Fitting a nanobody to an ACT domain

The surface this nanobody covers is a stretch of beta strands on an ACT domain-containing protein from Pseudonocardia. Small alanine and threonine side chains make up much of it, along with leucine, a histidine and a neighbouring loop rich in aspartate.

The target sequence is: MTAALLPAPTAPDVPEMPDHMSVTVAVTGGLDGVQRVVTLLRGRGYPVRGLTADLADDDTGALGVRLPLTAEEAELLVARLHRLPAVLHATVG

The starting nanobody is: QLQLVESGGGLVQAGGSMRLSCAASRNIVSLEVGWHRQAPGKQRELVAKILGGFTSYADSVKGRFTISRDNTKNTVYLQMNSLKVEDTAVYYCAATDYKIGETYWGQGTQVTVSS

Backbone model:
């Protein structure tokens, strides 16, 4: 039996959207630091599409956030993150 | 102090593949490790970086290069596929410890891509 192949779309079906950006955050305070970052993201309504964290034994961790922002919007998020005491460093990419 | 030693560079034909290694003298679990490159007459540029399980890439290498790490060997890798002549550069490994604000650099390894 042969399954019929669907034709590929020949025109855009979706309006132009900002590319998904990745923001990487080095945190301290273990899970408490992660929670503070998540609280900022939720409180400001950021459209998070992916969120993962790795926590090390020395109270540091890395948090990755993937979301559809423009480069300008991502830089604003980075600036906001740097105001949090738990954030050691944040960067786009 | 942290020492970084790059290896794996050399001569490769365009379209080929090569894997660079960056061996660290102590564990790298909480460090951000990156590969940078500097072509002759150009400024050093970030190619790829990894912090925890999170990676990012320069646009010029996305889809062709993959950074990964093996914490049990204290080593970070850069897998370079579909190499182009413009990828020719000295590749440097760098590691940043954000808790103390220090960045450590290796001595570099030459990658030459011939047509």
């Amino acid at each position: 039996m042969t399954a019929a192949l669907l034709p590929a779309p020949t025109a855009p079906d979706v309006p132009e959207m900002p590319d998904h950006m990745s923001v990487t955050v080095a945190v301290t305070g273990g899970l408490d630091g992660v929670q503070r970052v998540v609280t900022l993201l939720r409180g400001r309504g950021y459209p998070v599409r992916g969120l993962t964290a790795d926590l090390a034994d020395d109270d540091t961790g890395a948090l990755g956030v993937r979301l559809p922002l423009t480069a300008e919007e991502a830089e604003l998020l980075v600036a906001r993150l740097h105001r949090l005491p738990a954030v050691l460093h944040a960067t786009v990419g | 102090q942290l020492q970084l030693v790059e290896s794996g560079g050399g001569l490769v034909q365009a379209g080929g593949s090569m894997r660079l290694s960056c061996a660290a003298s102590r564990n790298i679990v909480s460090l951000e490790v990156g590969w940078h490159r500097q072509a002759p007459g150009k400024q050093r540029e970030l190619v790829a970086k990894i912090l925890g399980g999170f990676t990012s890439y320069a646009d010029s290498v996305k889809g062709r290069f993959t950074i990964s790490r093996d914490n049990t060997k204290n080593t970070v890798y850069l897998q370079m596929n579909s190499l182009k002549v413009e990828d020719t550069a000295v590749y440097y490994c760098a590691a940043t410890d954000y808790k103390i604000g220090e960045t450590y650099w290796g001595q570099g390894t030459q990658v030459t891509v011939s047509s």

Residues are numbered sequentially along each chain, without an antibody numbering scheme. Nothing here is measured in a lab: the structures are predicted, and each effect is judged from the computed interface. Each candidate makes one mutation in the reference, the best design so far, within one of its binding loops, CDR1, CDR2 or CDR3.

Problem: What does S30->T do in the nanobody's CDR1?

Solution: Predicted binding is about the same, so the starting design stays the reference. Serine only grazes the target's A56, D58 and T60. Threonine, with its extra methyl group, settles against T60 to no evident benefit.

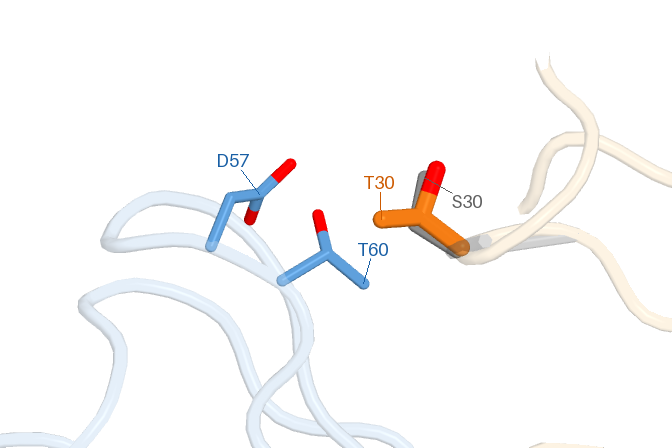
S30->T with the old binder laid onto the new pose, showing the old side chain in gray, the new in orange, and target D57 and T60 in blue. Each close-up shows one of several predicted models, with close polar atoms joined by dashes; only those that persist from model to model count as bonds in the text.

Problem: How does Y98->L in CDR3 fare?

Solution: This candidate is predicted to bind more weakly and is set aside. Tyrosine lies against the target's H89 and hydrogen bonds to it. Leucine has neither a ring nor a hydroxyl, and its placement is uncertain.

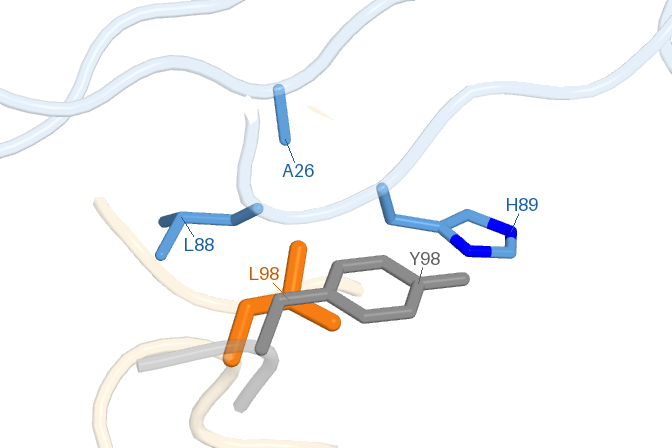
Y98->L beside target A26, L88 and H89.

Problem: What happens with T55->P in CDR2?

Solution: The nanobody is predicted to bind more tightly, and this candidate becomes the reference. Threonine has no consistent target contact and proline merely brushes the target's G93, so contacts explain little. Proline restricts the backbone and may steady the loop.

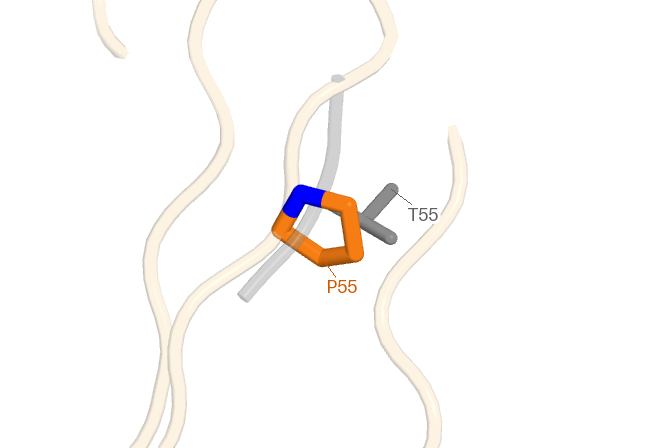
T55->P, with no target residue near enough to draw.

Problem: With P55 in place, what does Y98->L do?

Solution: Again it is predicted to bind more weakly, and tyrosine stays. In this reference the ring rests on the target's L88 and H89, while leucine cannot be placed reliably. A branched side chain may be a poor substitute for a flat face.

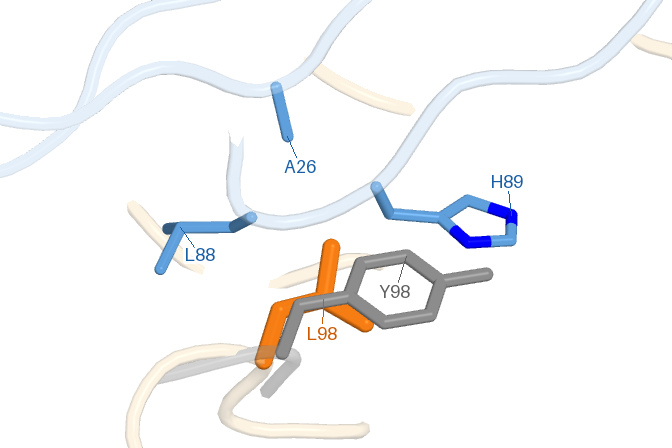
Y98->L in the P55 design, with target A26, L88 and H89.

Problem: What is the effect of L51->Q in CDR2?

Solution: With glutamine, the nanobody is predicted to bind more weakly, so leucine remains. Leucine covers the target's T24, A26 and A62, whereas glutamine keeps only A62. The methyl groups of this patch probably suit a hydrocarbon better than a polar amide.

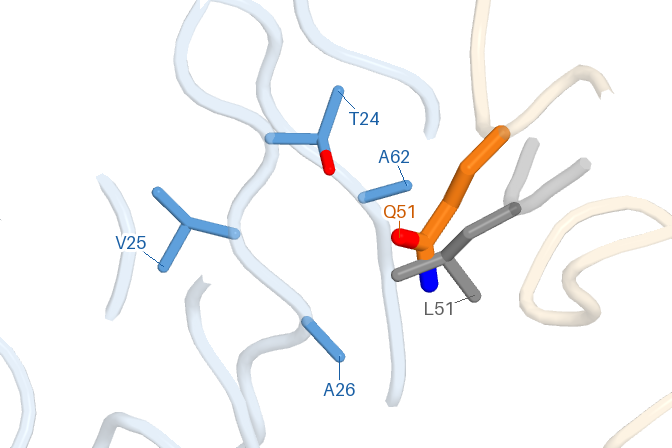
L51->Q near target T24, V25, A26 and A62.

Problem: And L51->K at the same position?

Solution: It is predicted to bind far more weakly and is dropped. No dependable pose emerges to compare with leucine's fit on target T24, A26 and A62. Burying a charge on this largely nonpolar patch likely costs even more than burying an amide.

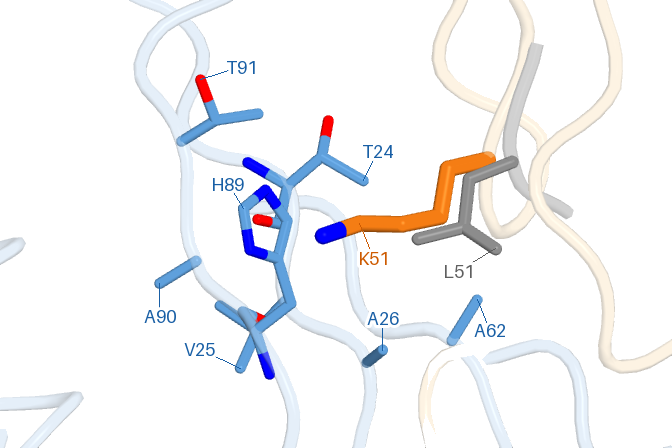
L51->K laid onto the earlier design's pose, with target residues including T24, A26 and A62.

Problem: How does G101->K in CDR3 compare?

Solution: The candidate is predicted to bind more tightly and takes over as the reference. Neither glycine nor lysine holds a steady contact with the target here, so the contacts leave the gain unexplained.

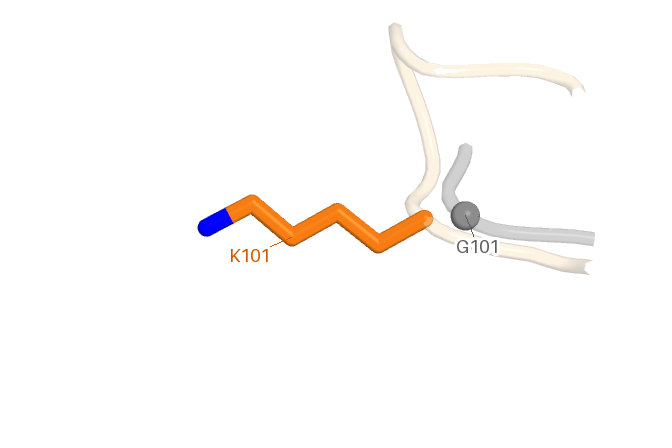
G101->K, with no target residue close enough to show.

Problem: What follows from K99->H, also in CDR3?

Solution: The histidine version is predicted to bind more weakly, and lysine is retained. Lysine forms a salt bridge with the target's D59 and leans on T60 and L88. Histidine only skims T28, T60 and L88, and the nanobody's Y98 loses its hydrogen bond to target H89. Shorter and mostly neutral, histidine probably cannot replace the charge pairing.

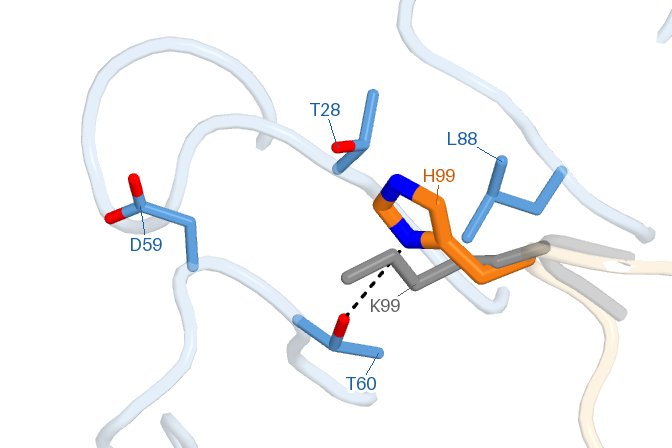
K99->H among target T28, D59, T60 and L88.

Problem: What does Y98->Q change?

Solution: This nanobody is predicted to bind far more weakly, so the reference stands. Tyrosine presses on the target's L88 and H89 and hydrogen bonds to H89, but glutamine yields no trustworthy pose. An ability to hydrogen bond is apparently not enough.

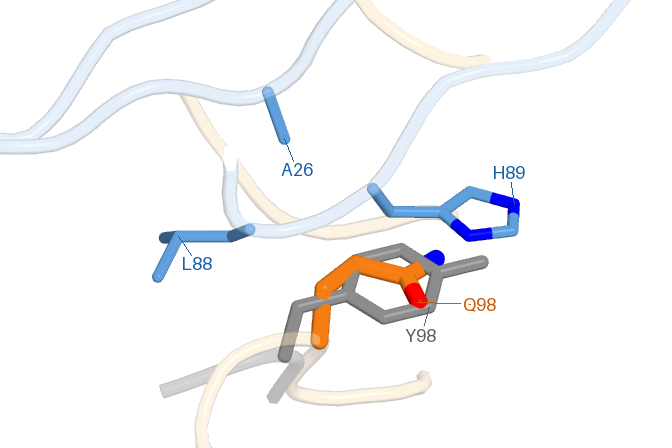
Y98->Q next to target A26, L88 and H89.

Problem: How about Y98->S?

Solution: It too is predicted to bind far more weakly and is discarded. The model cannot settle on a pose. Serine keeps a hydroxyl, but is probably too short to reproduce tyrosine's contacts with target L88 and H89.

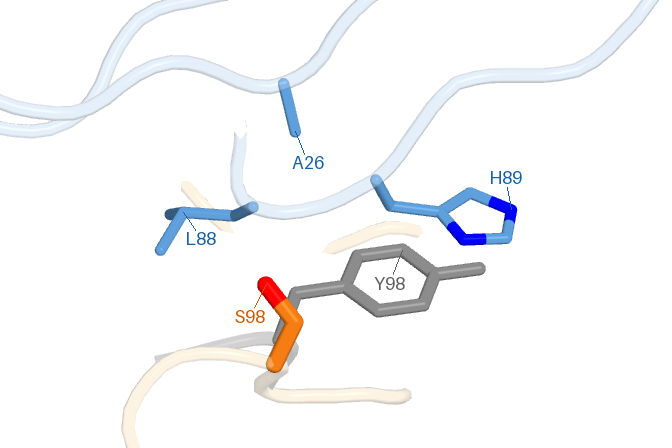
Y98->S laid onto the earlier design's pose, with target A26, L88 and H89.

Problem: Back in CDR2, what comes of K49->N?

Solution: The candidate is predicted to bind more weakly, so K49 stays. Lysine just reaches the target's T91, and the shorter asparagine has no lasting contact. So faint a touch hardly accounts for the result.

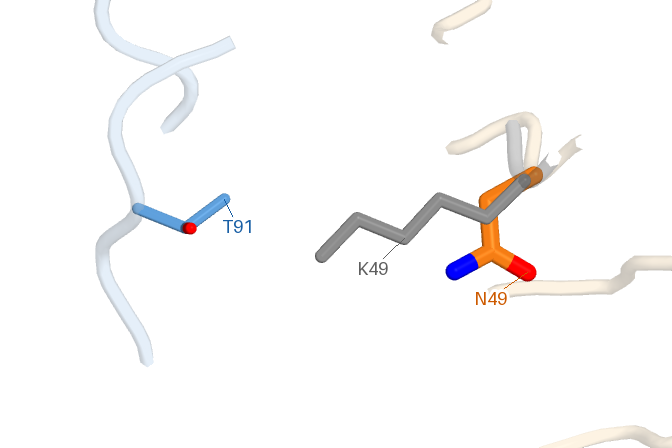
K49->N with target T91.

Problem: What does Y98->W do in CDR3?

Solution: Carrying tryptophan, the nanobody is predicted to bind more tightly and becomes the new reference. Tryptophan rests on the target's H89 without tyrosine's hydrogen bond or its packing on L88. Meanwhile, nanobody S30 gains contact with target D57, and nanobody V29 eases off target A56. The hydrogen bond appears dispensable, and a broad aromatic face may matter more.

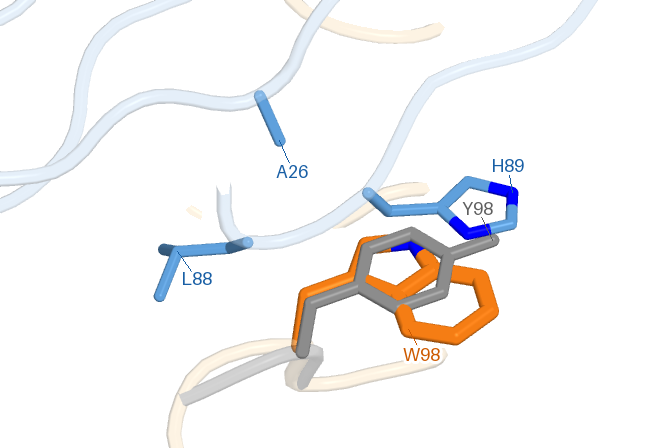
Y98->W alongside target A26, L88 and H89.

Problem: From this reference, how does W98->L fare?

Solution: It is predicted to bind far more weakly, and tryptophan is kept. Leucine sits against both L88 and H89 of the target, where tryptophan sits against H89, so contacts alone do not explain the drop. The shape of the side chain may be what counts.

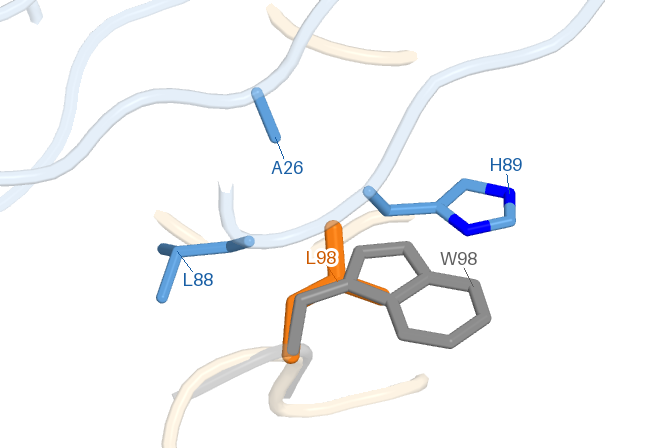
W98->L with target A26, L88 and H89.

Problem: What happens with S30->H in CDR1?

Solution: Predicted binding hardly changes, and the reference holds. Serine now lies against the target's D57 and T60, while histidine keeps only T60. Its added bulk finds no new partner.

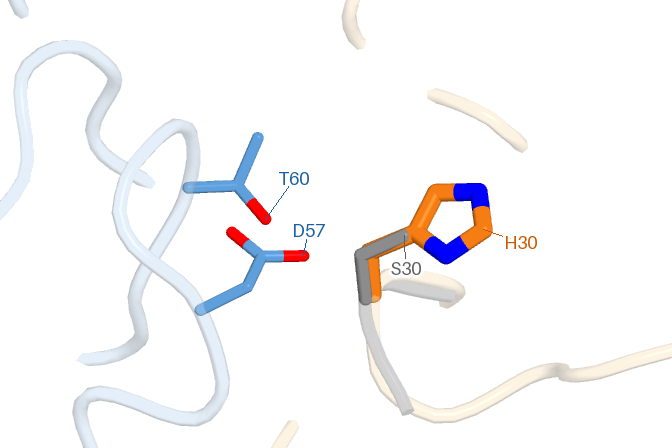
S30->H beside target D57 and T60.

Problem: What about V29->R, one position earlier?

Solution: This candidate is predicted to bind about as tightly as the reference and is not carried forward. Valine grazes the target's A56 and D57, and arginine makes fuller contact with A56. Nanobody K99 gains packing on target T60, but nanobody S30 loses it on D57, so the changes may cancel.

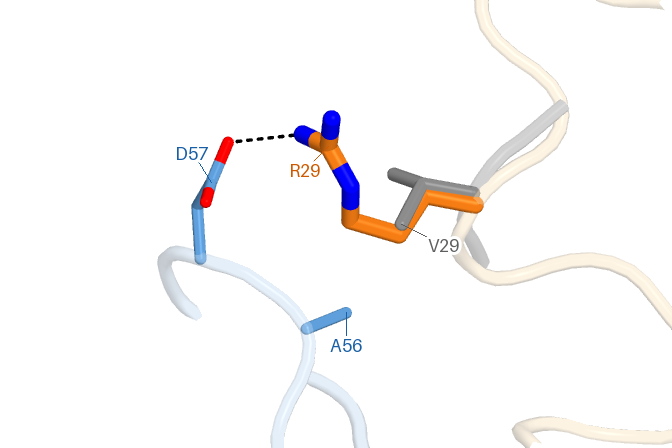
V29->R near target A56 and D57.

Problem: What is the effect of S30->R?

Solution: The arginine version is predicted to bind more tightly, making it the reference. It preserves serine's contacts with the target's D57 and T60 and adds a salt bridge to D59. Elsewhere, nanobody V29 and W98 gain packing on target A26 or A56, with V29 at A56 and W98 at A26, and nanobody K99 hydrogen bonds to target T28. Reach and positive charge likely give arginine what threonine and histidine lack beside this acidic loop.

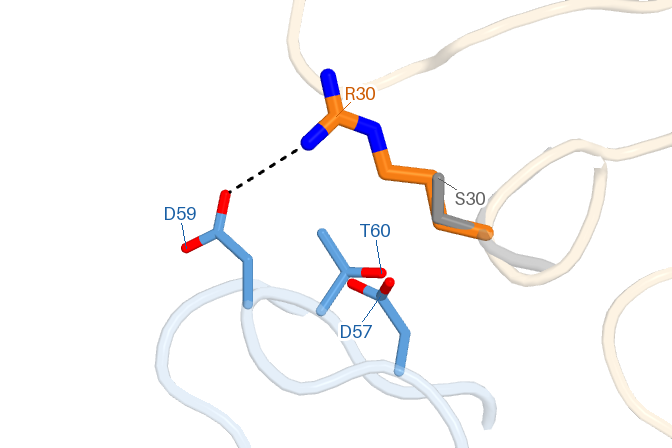
S30->R with the old binder laid onto the new pose, showing target D57, D59 and T60.

Problem: How does W98->M compare?

Solution: With methionine, the nanobody is predicted to bind far more weakly, so W98 stays. Both side chains meet the target's A26 and H89, but nanobody K99 loses its hydrogen bond to target T28. A flexible chain may support CDR3 less well than a rigid ring.

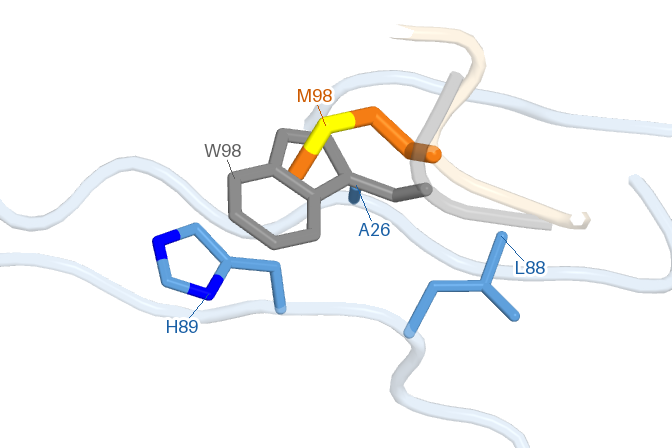
W98->M next to target A26, L88 and H89.

The best design overall carries S30->R, T55->P, Y98->W and G101->K. It is predicted to bind far more tightly than the start, and its interface is modelled with confidence.

Its sequence is: QLQLVESGGGLVQAGGSMRLSCAASRNIVRLEVGWHRQAPGKQRELVAKILGGFPSYADSVKGRFTISRDNTKNTVYLQMNSLKVEDTAVYYCAATDWKIKETYWGQGTQVTVSS

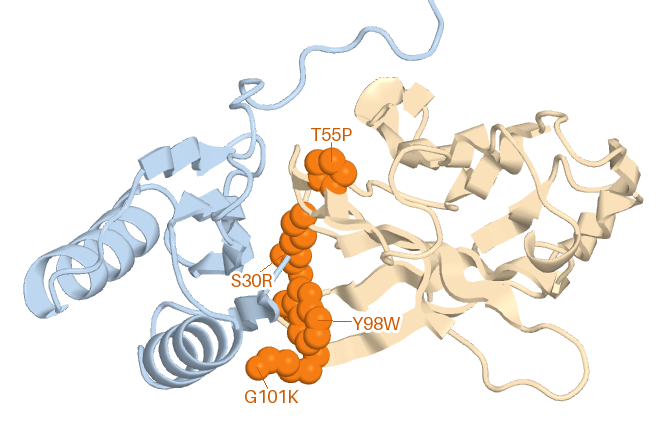
The whole final complex, with the target in pale blue, the nanobody in pale orange, and side chains that differ from the start as orange spheres.

Against this target, the predictions favor nonpolar and aromatic side chains over the strands. Nanobody position 98 does best with tryptophan, lying on target A26 and H89, with tyrosine next. Position 51 favors leucine over target T24, A26 and A62. Nearby, nanobody F54 spreads across target T52 to D54 and A62 to G64, while the nanobody's G53 backbone and S56 hydrogen bond to target D54 and the G93 backbone, respectively, though no candidate tests these positions.

At the acidic loop, the predictions favor long, positive side chains, with nanobody R30 and K99 both pairing with target D59. Placement seems to matter, since arginine at 29 brings no gain. They also favor the nanobody's P55, K49 and K101 for less clear reasons, although K101 hydrogen bonds to the target's L88 backbone in the final model. The choices they count against are a nonaromatic residue at 98, a polar or charged one at 51, histidine at 99 and asparagine at 49.